Antibody variants against an archaeal DUF2283 protein

The target is a DUF2283 domain-containing protein from Archaea. Its site is a patch of beta strands and adjoining loops, with a mix of hydrophobic and polar side chains.

Target sequence: MKKTLKGKGEFVYDYKHDILTFKMQNRNYKKSIEFQNFVIDIDEKNYITGIRILDASKVFKIDKYILKNIIKGQFKAEVKNKIITITLNFVSKKRNKLVNLFDTKQNYVQQIIAPATQNISDSRVECATT

Starting antibody Fv: VH: QVQLQESGPGLVKPSETLSLTCTVSGFSIRILAWHWVRQAPGKGLEWLGVISGNGNTIYNTPFTSRLTISVDTSKNQFSLKLSSVTAADTAVYYCARSILGAFDHWGQGTLVTVSS VL: EIVLTQSPDFQSVTPKEKVTITCRASQSVSKNLHWYQQKPDQSPKLLIKHATTLQSGIPSRFSGSGSGTDFTLTINSLEAEDAATYYCQQSDDFPYTFGQGTKLEIK

Backbone model:
């Protein structure tokens, strides 16, 4: 298994089109894996370093205002035996209250089995906002 | 809360196809990975296969020729079909959800008996 | 495939005592080893995930340890409700596999 890639990145929310993007800094895009509302971005060293979520307010079942007001967060990606696991955590400010996607103590987690046509090797990425 | 419920016929004739459906409530099936596990009477647990919301599957090797797992995201369901059954396929069948390889939610299980 | 061997197959234990159940993998599974409790006519229940992490809602008398090939489930101060069959499961490689089970009874 490759060494865990750690770094900094940012969430960017396009309010008009309802697209949430996370992108790690200083990585060169190579290709994407698309799955329903998710676009998983892979860099030239085959790390998962970004994600784009279409119709994000509907995917998370959360107001677009909450997504617009993200103040910090974390992105984790793991590939193990063709299973891609994306873990997202973000904190938004609404009247000084923390906002969780599901439960007060849980992250958003997405798992997919990689397409057979993708040569994706085991890896791990951990990234937080700057 | 997240709940999984197996449904389907409890009795299947030899050589026919065993067909089960797992209905998931309280959580979108598109998000995590979904498994079938079985347990023959008095025996241990046997993993059959996994599916994710994109329809991709991985099957346990002995079952690759007989097993089909499918997902219907519009109904929030995934299903199992096991063809050419024999008495050896008599078991309690569980559907389960995994996160990072751990099965954190299970259905209550359904007994399927293969008998004439 | 990865074979998981549990020990003992069966144990009869006095309440309030400490119980240790082991799971040995035929090759390293790192920390990708999980423990389940199954009572008669019930589905399995996750106790410990990733070798050492207690699942939410599980009593703190349950703990797990180990990495690689040797893993232990410990029940400190056994209670009557802990009578069950216990399974380890690995998720390091496909196919996922389970140990043969350890049946725990109360004297």
């Amino acid at each position: 298994m490759k060494k865990t890639l750690k770094g900094k990145g940012e969430f960017v929310y396009d309010y008009k089109h309802d697209i949430l993007t996370f992108k790690m800094q200083n990585r060169n895009y190579k290709k994407s894996i698309e799955f329903q509302n998710f676009v998983i971005d892979i860099d030239e060293k085959n790390y998962i370093t970004g994600i784009r979520i279409l119709d994000a307010s509907k995917v998370f079942k959360i107001d677009k205002y909450i997504l617009k007001n993200i103040i910090k967060g974390q992105f984790k990606a793991e590939v193990k035996n063709k299973i891609i696991t994306i873990t997202l955590n973000f904190v938004s400010k609404k009247r000084n209250k923390l906002v969780n996607l599901f439960d007060t103590k849980q992250n958003y987690v997405q798992q997919i089995i990689a397409p057979a046509t993708q040569n994706i090797s085991d890896s791990r990425v951990e990234c937080a906002t700057t | 809360q997240v709940q999984l419920q197996e449904s389907g016929p409890g009795l299947v004739k030899p050589s026919e196809t065993l067909s089960l459906t797992c209905t998931v409530s309280g959580f979108s099936i598109r998000i995590l990975a979904w498994h079938w596990v079985r347990q023959a009477p008095g025996k241990g647990l046997e993993w059959l296969g996994v599916i994710s919301g994109n329809g991709n599957t991985i099957y346990n090797t002995p079952f690759t020729s007989r097993l089909t797992i499918s997902v219907d995201t519009s109904k929030n369901q995934f299903s199992l079909k096991l063809s050419s059954v024999t008495a050896a396929d008599t078991a309690v069948y569980y559907c389960a959800r995994s996160i990072l390889g751990a099965f954190d939610h299970w259905g209550q299980g359904t007994l399927v008996t293969v008998s004439s | 495939e990865i074979v998981l061997t549990q020990s003992p197959d069966f144990q009869s234990v006095t309440p309030k005592e400490k119980v240790t159940i082991t799971c040995r993998a035929s090759q390293s599974v790192s920390k990708n080893l999980h423990w389940y409790q199954q009572k008669p006519d019930q589905s399995p229940k996750l106790l410990i995930k990733h070798a050492t992490t207690l699942q939410s809602g599980i009593p703190s008398r349950f703990s797990g340890s180990g990495s690689g090939t040797d893993f232990t489930l410990t029940i400190n101060s056994l209670e009557a409700e802990d009578a069950a069959t216990y399974y380890c499961q690995q998720s390091d490689d496909f196919p996922y596999t389970f140990g043969q089970g350890t049946k725990l009874e109360i004297k």

The site comprises target F35 and Q36, then K80, N81, I83 and T85, and the stretch from Y108 to P115, which is a strand as far as I113. Antibody residues are marked VH or VL, and numbering is sequential along each chain. All structures and outcomes here come from computation, and none is a laboratory measurement.

Problem. The starting design is the first parent sequence. VH G53Y puts a large aromatic ring into CDR-H2, where the glycine only grazes target Q36. How does the mutant compare?

Solution. It scores below the parent sequence, which is kept. The mutant cannot be placed reliably on the target, so the cause is uncertain, but the loop may need the small size or backbone freedom of glycine.

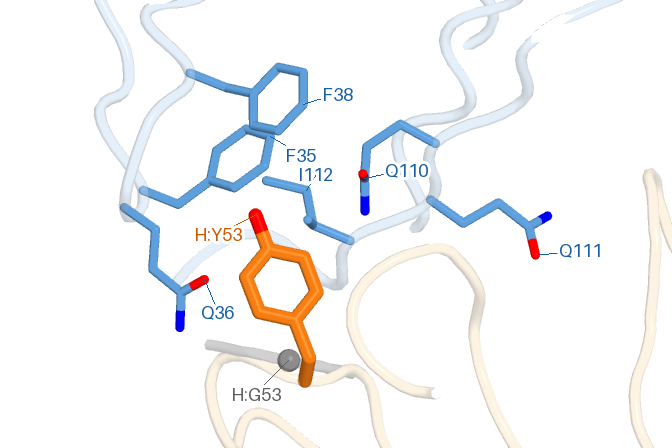
VH G53Y is shown near target F35, Q36 and Q110, with the old residue in gray, the new one in orange and the target's residues in blue. These views use one predicted model apiece and draw its polar contacts as dashes; some don't hold up in repeat predictions, and the text doesn't count them.

Problem. VH R30 in CDR-H1 lies against target Q36, and its backbone hydrogen-bonds to target Q110. What does the shorter, uncharged side chain of VH R30T do?

Solution. The edit is predicted to strengthen binding greatly, and the mutant becomes the parent sequence. VH T30 keeps those contacts and also meets target F35, although VH I31 loses its packing with target Q110 and VH L100 with target T85. A compact threonine probably fits beside the aromatic ring better than a long, charged arginine.

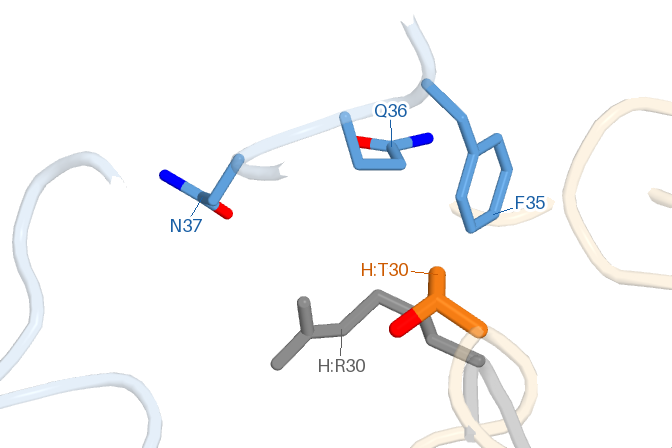
VH R30T is shown with target F35, Q36 and N37.

Problem. VH I58 in CDR-H2 rests on target I113. VH I58F keeps the position hydrophobic but makes it aromatic. What is the effect?

Solution. This mutant is predicted to bind far more weakly, so isoleucine stays. No dependable structure of the complex emerges. The rigid ring may be the wrong shape for the space beside target I113.

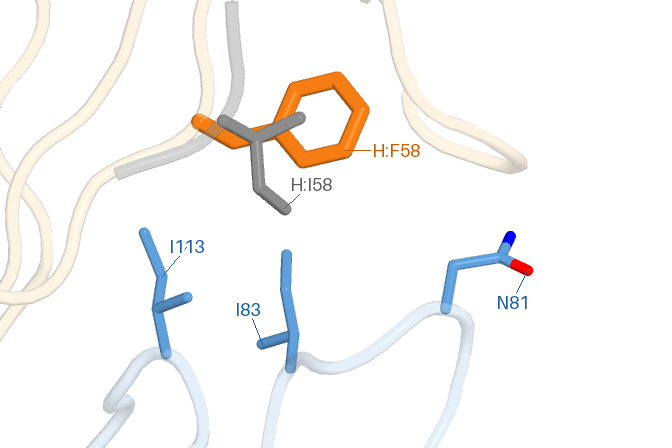
VH I58F is shown with target N81, I83 and I113.

Problem. VH N54 in CDR-H2 touches target F35 and I112 and hydrogen-bonds to the backbone of target I113. How does VH N54D, an acid of nearly the same shape, fare?

Solution. It scores far below the parent sequence and is dropped, with its pose unresolved. Aspartate lacks the amide that lets asparagine donate a hydrogen bond, and it would bring a charge next to hydrophobic side chains. Either could account for the loss.

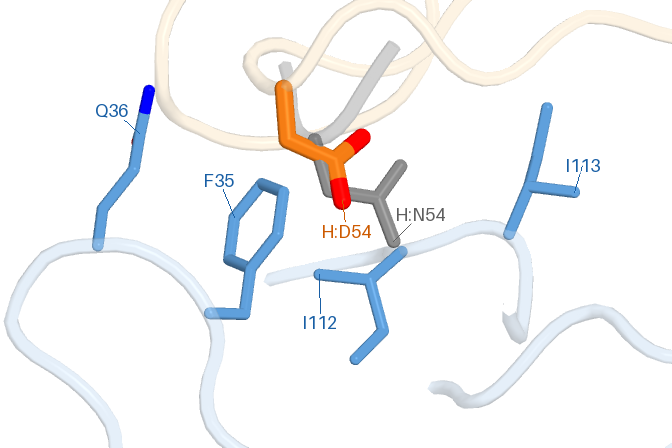
VH N54D is shown with target F35, I112 and I113.

Problem. VH N56, also in CDR-H2, lies against target I113 and hydrogen-bonds to the target backbone at I113 and A114. What follows from VH N56T?

Solution. Predicted binding is much weaker, and asparagine is retained. The mutant's contacts cannot be established. Threonine is polar too, but its shorter, branched side chain probably cannot reach the same backbone groups.

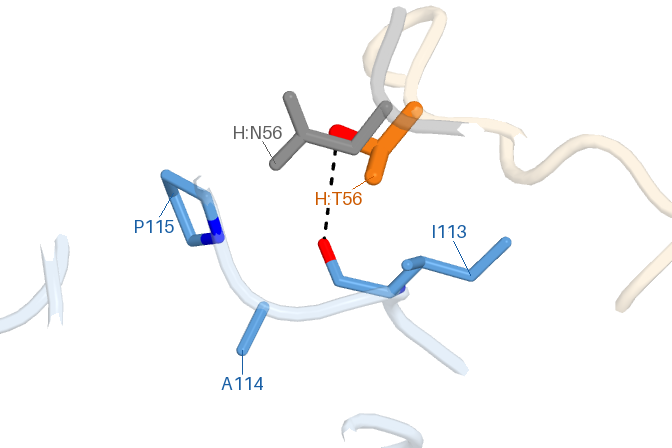
VH N56T is shown with target I113, A114 and P115.

Problem. VH S52V exchanges a small polar residue in CDR-H2 for a branched hydrophobic one. The serine sits against target I112 and I113 and hydrogen-bonds to the latter's backbone. Which residue is favored?

Solution. Serine is, and it stays, because the mutant scores far below the parent sequence. There is no trustworthy pose to inspect. Valine has no hydroxyl for the hydrogen bond and may crowd the strand, which suggests that hydrophobic neighbors do not always call for a hydrophobic partner.

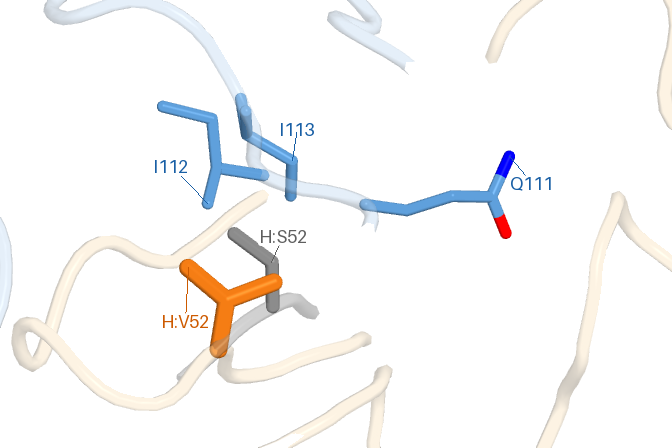
VH S52V is shown with target Q111, I112 and I113.

Problem. VH L100 in CDR-H3 hydrogen-bonds through its backbone to target Q111. What happens with VH L100Y?

Solution. Predicted binding is essentially unchanged, and the parent sequence keeps leucine. The tyrosine contacts target T85 and V109 and hydrogen-bonds to target T87, while the backbone bond to target Q111 is no longer seen. The gains and the loss may simply cancel.

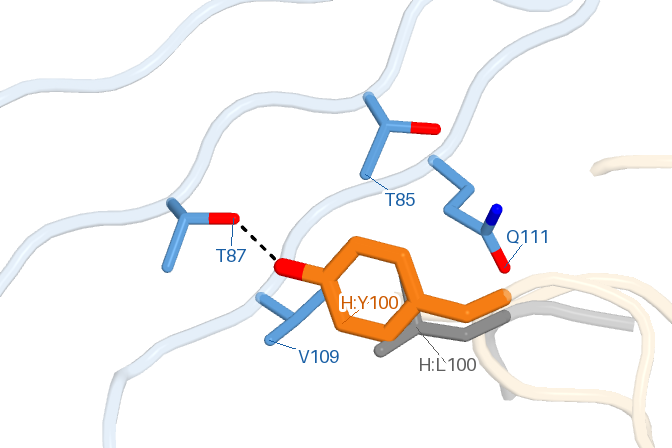
VH L100Y is shown with target T85, T87, V109 and Q111.

Problem. VH I58V trims a single carbon from the isoleucine that rests on target I113. How does this mutant score?

Solution. It falls far below the parent sequence and is set aside. With no reliable pose, contacts cannot explain so large an effect from so small an edit. Since phenylalanine also fares poorly, the position may require a close match in both length and shape.

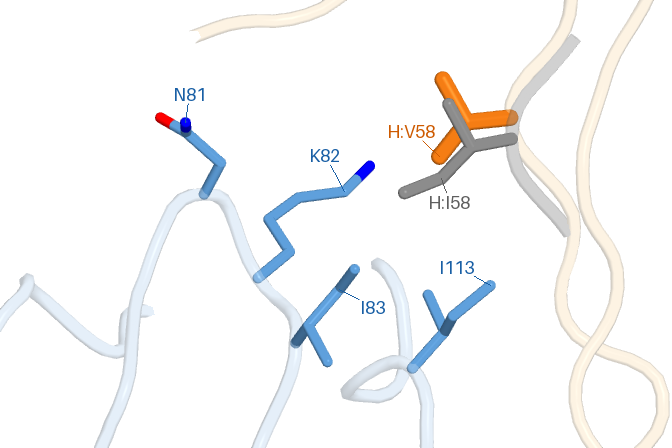
VH I58V is shown with target N81, I83 and I113.

Problem. VH N54F places an aromatic ring where asparagine meets target F35 and I112 and bonds to the backbone of target I113. What is the result?

Solution. The edit is predicted to weaken binding sharply and is not kept. Where the ring would settle is unclear. Like aspartate, phenylalanine has no side-chain hydrogen-bond donor, so the bond to the target backbone is a likely common factor.

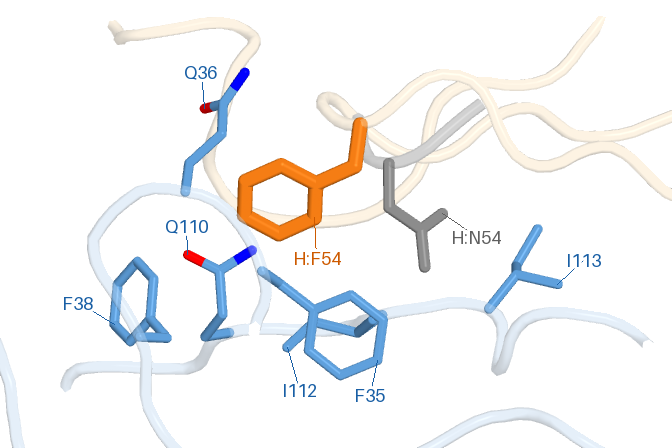
VH N54F is shown with target F35, F38, I112 and I113.

Problem. VH T57 in CDR-H2 makes only glancing contact with target I113. What does the larger, hydrophobic side chain of VH T57L do?

Solution. The mutant is predicted to bind much more weakly, so threonine remains. It yields no convincing pose, and the faint original contact does not explain the result. Threonine might help position its neighbors, VH N56 and VH I58.

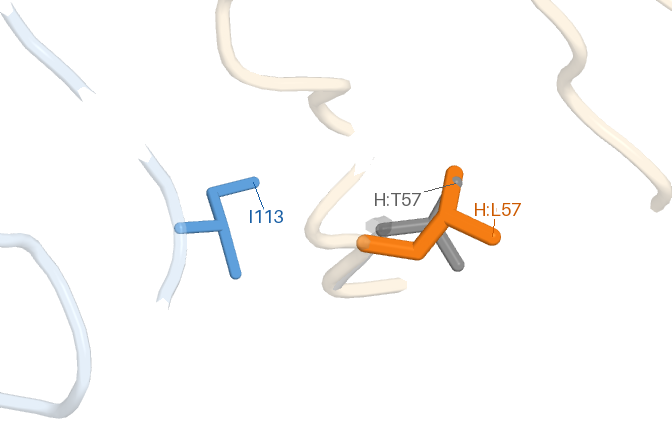
VH T57L is overlaid on the parent sequence's pose beside target I113.

Problem. In the current parent sequence, VH G53 just brushes target F35. How does VH G53N, which adds a modest polar side chain, compare?

Solution. It scores far below the parent sequence, and glycine is kept. The mutant's placement is uncertain. Asparagine is much smaller than tyrosine, so even a modest side chain may disturb this part of the loop.

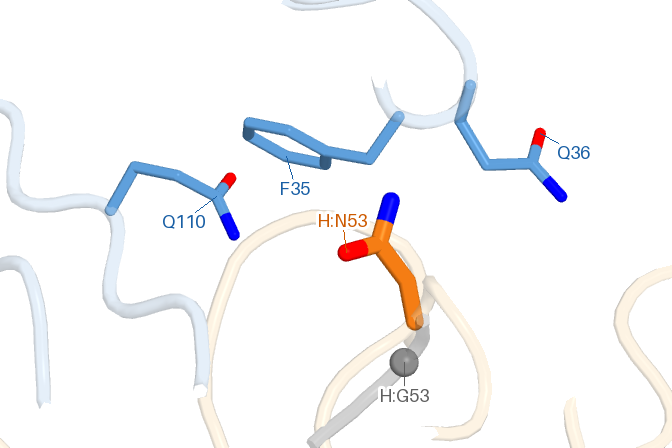
VH G53N is shown with target F35, Q36 and Q110.

Problem. VH I58N replaces the isoleucine against target I113 with a polar residue of similar size. What is expected for binding?

Solution. A large weakening is predicted, and the edit is discarded. This mutant also lacks a well-defined pose, but an amide is probably a poor partner for the target's hydrocarbon side chain. Together with phenylalanine and valine, it suggests that both shape and hydrophobicity matter here.

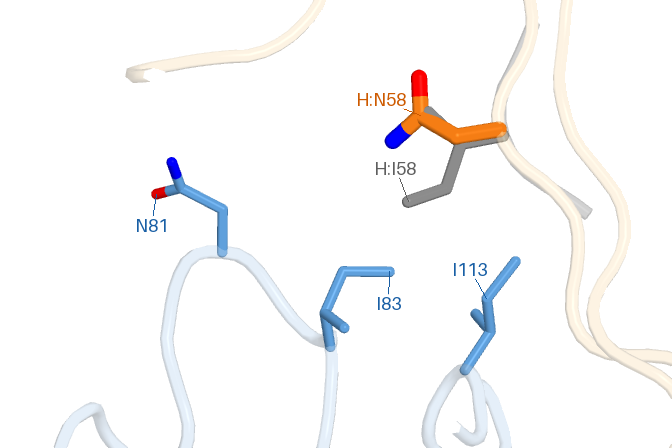
VH I58N is overlaid on the parent sequence's pose with target N81, I83 and I113.

Problem. VL N32 in CDR-L1 lies at the edge of contact with target K80. What does VL N32D do?

Solution. This mutant is predicted to bind more tightly and becomes the parent sequence, carrying VH R30T with it. VL D32 forms a salt bridge with target K80, while the backbone of VL D92 loses its hydrogen bond to that lysine. The charge pairing likely outweighs the loss. The same substitution scores poorly at VH N54, where the neighbors are hydrophobic side chains and backbone.

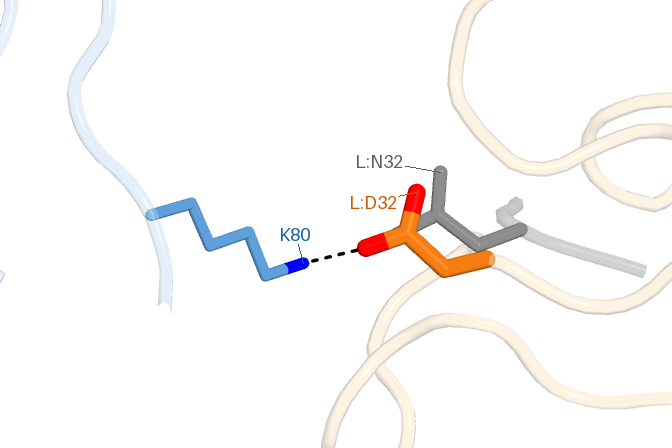
VL N32D is shown with target K80.

Problem. VH G53 now lightly touches target Q36. How does the long, positively charged side chain of VH G53R affect the design?

Solution. The mutant scores far below the parent sequence and is not carried forward. Arginine packs against target F35, Q36 and I112 and hydrogen-bonds to Q36, while VH L32 and VH A33 gain contacts with target Q111. However, VH T30 loses its packing with target Q36, and VH L100 its backbone bond to target Q111. As with tyrosine and asparagine, replacing glycine may alter the loop's fit, at a cost the added contacts do not repay.

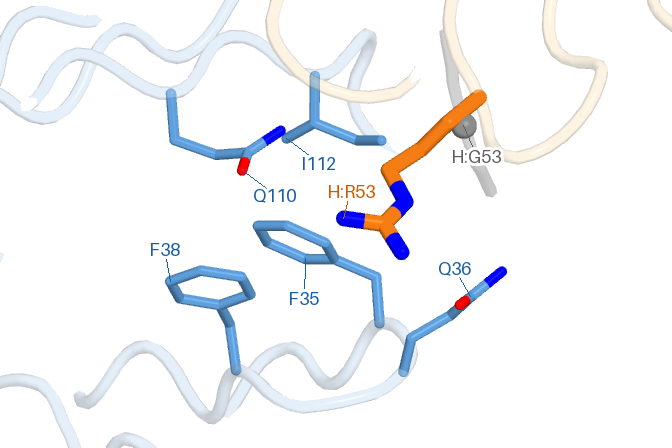
VH G53R is shown with target F35, Q36 and I112.

Problem. VH A33 in CDR-H1 has no consistent contact with the target. What comes of enlarging it with VH A33L?

Solution. The edit is predicted to strengthen binding greatly and joins the parent sequence. VH L33 reaches target I83, Q111 and I112. The backbone of VH L32 gains a hydrogen bond to target Q110, as that of VH I31 gives up its bonds to target Q110 and Q111. Leucine probably fills space over the target's strands that alanine leaves empty.

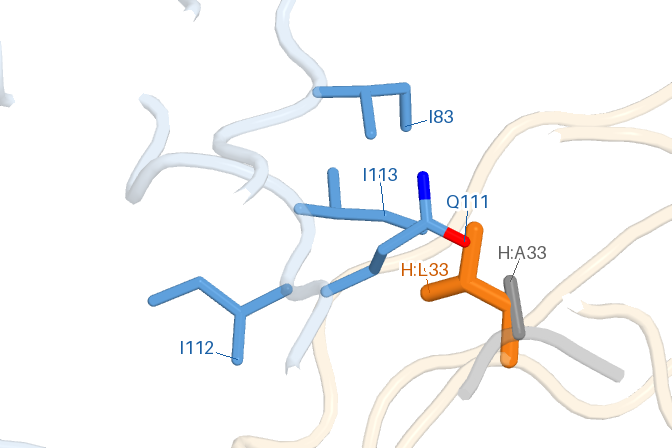
VH A33L is shown with target I83, Q111, I112 and I113.

Problem. VL D93 in CDR-L3 hydrogen-bonds to target N81. What happens when VL D93N removes its charge?

Solution. The mutant scores about level with the parent sequence, so aspartate stays. Asparagine also hydrogen-bonds to target N81, which suggests that this contact does not depend on a charge.

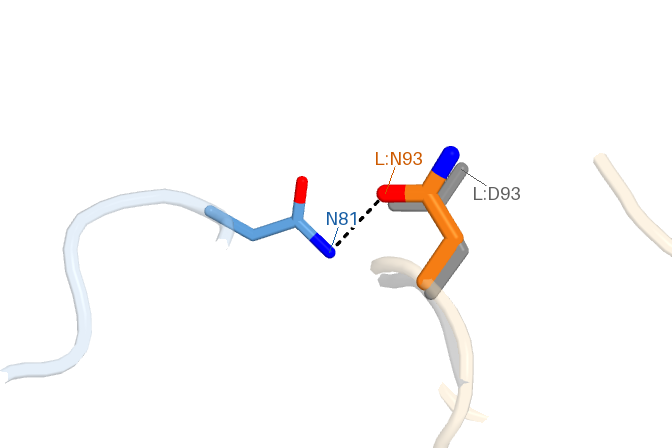
VL D93N is shown with target N81.

The best design overall carries VH R30T/A33L and VL N32D. It scores far above the starting design, and its interface is modelled with confidence.

Final sequence: VH: QVQLQESGPGLVKPSETLSLTCTVSGFSITILLWHWVRQAPGKGLEWLGVISGNGNTIYNTPFTSRLTISVDTSKNQFSLKLSSVTAADTAVYYCARSILGAFDHWGQGTLVTVSS VL: EIVLTQSPDFQSVTPKEKVTITCRASQSVSKDLHWYQQKPDQSPKLLIKHATTLQSGIPSRFSGSGSGTDFTLTINSLEAEDAATYYCQQSDDFPYTFGQGTKLEIK

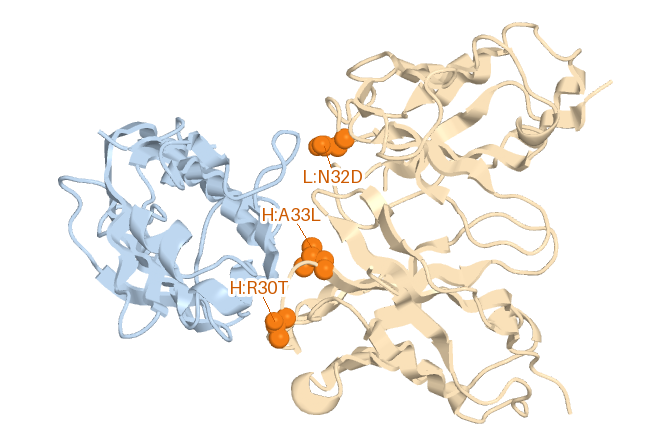
The whole final complex is shown with the target in pale blue, the antibody in pale orange and the side chains that differ from the start as orange spheres.

The predictions favor a binder that engages both the backbone and the side chains of the target stretch from V109 to A114. In CDR-H2, that means small hydrogen-bonding residues, VH S52, N54 and N56, facing the backbone around target I113, and isoleucine at VH 58 against its side chain. In CDR-H1, they favor a compact threonine at VH 30 near target Q36 and a leucine at VH 33 reaching target I83 and I112. An acid at VL 32 pairs with target K80, alongside VL D92. VH I31, L32, V50 and I99 and VL F94 add packing, although no mutant tests them.

There is some latitude at VH 100, where tyrosine matches leucine, and at VL 93, where asparagine matches aspartate. The predictions argue against adding a side chain at VH G53, resizing VH I58 or making it polar, putting leucine at VH 57, or exchanging the CDR-H2 residues that bond to the target backbone for charged, hydrophobic or shorter ones.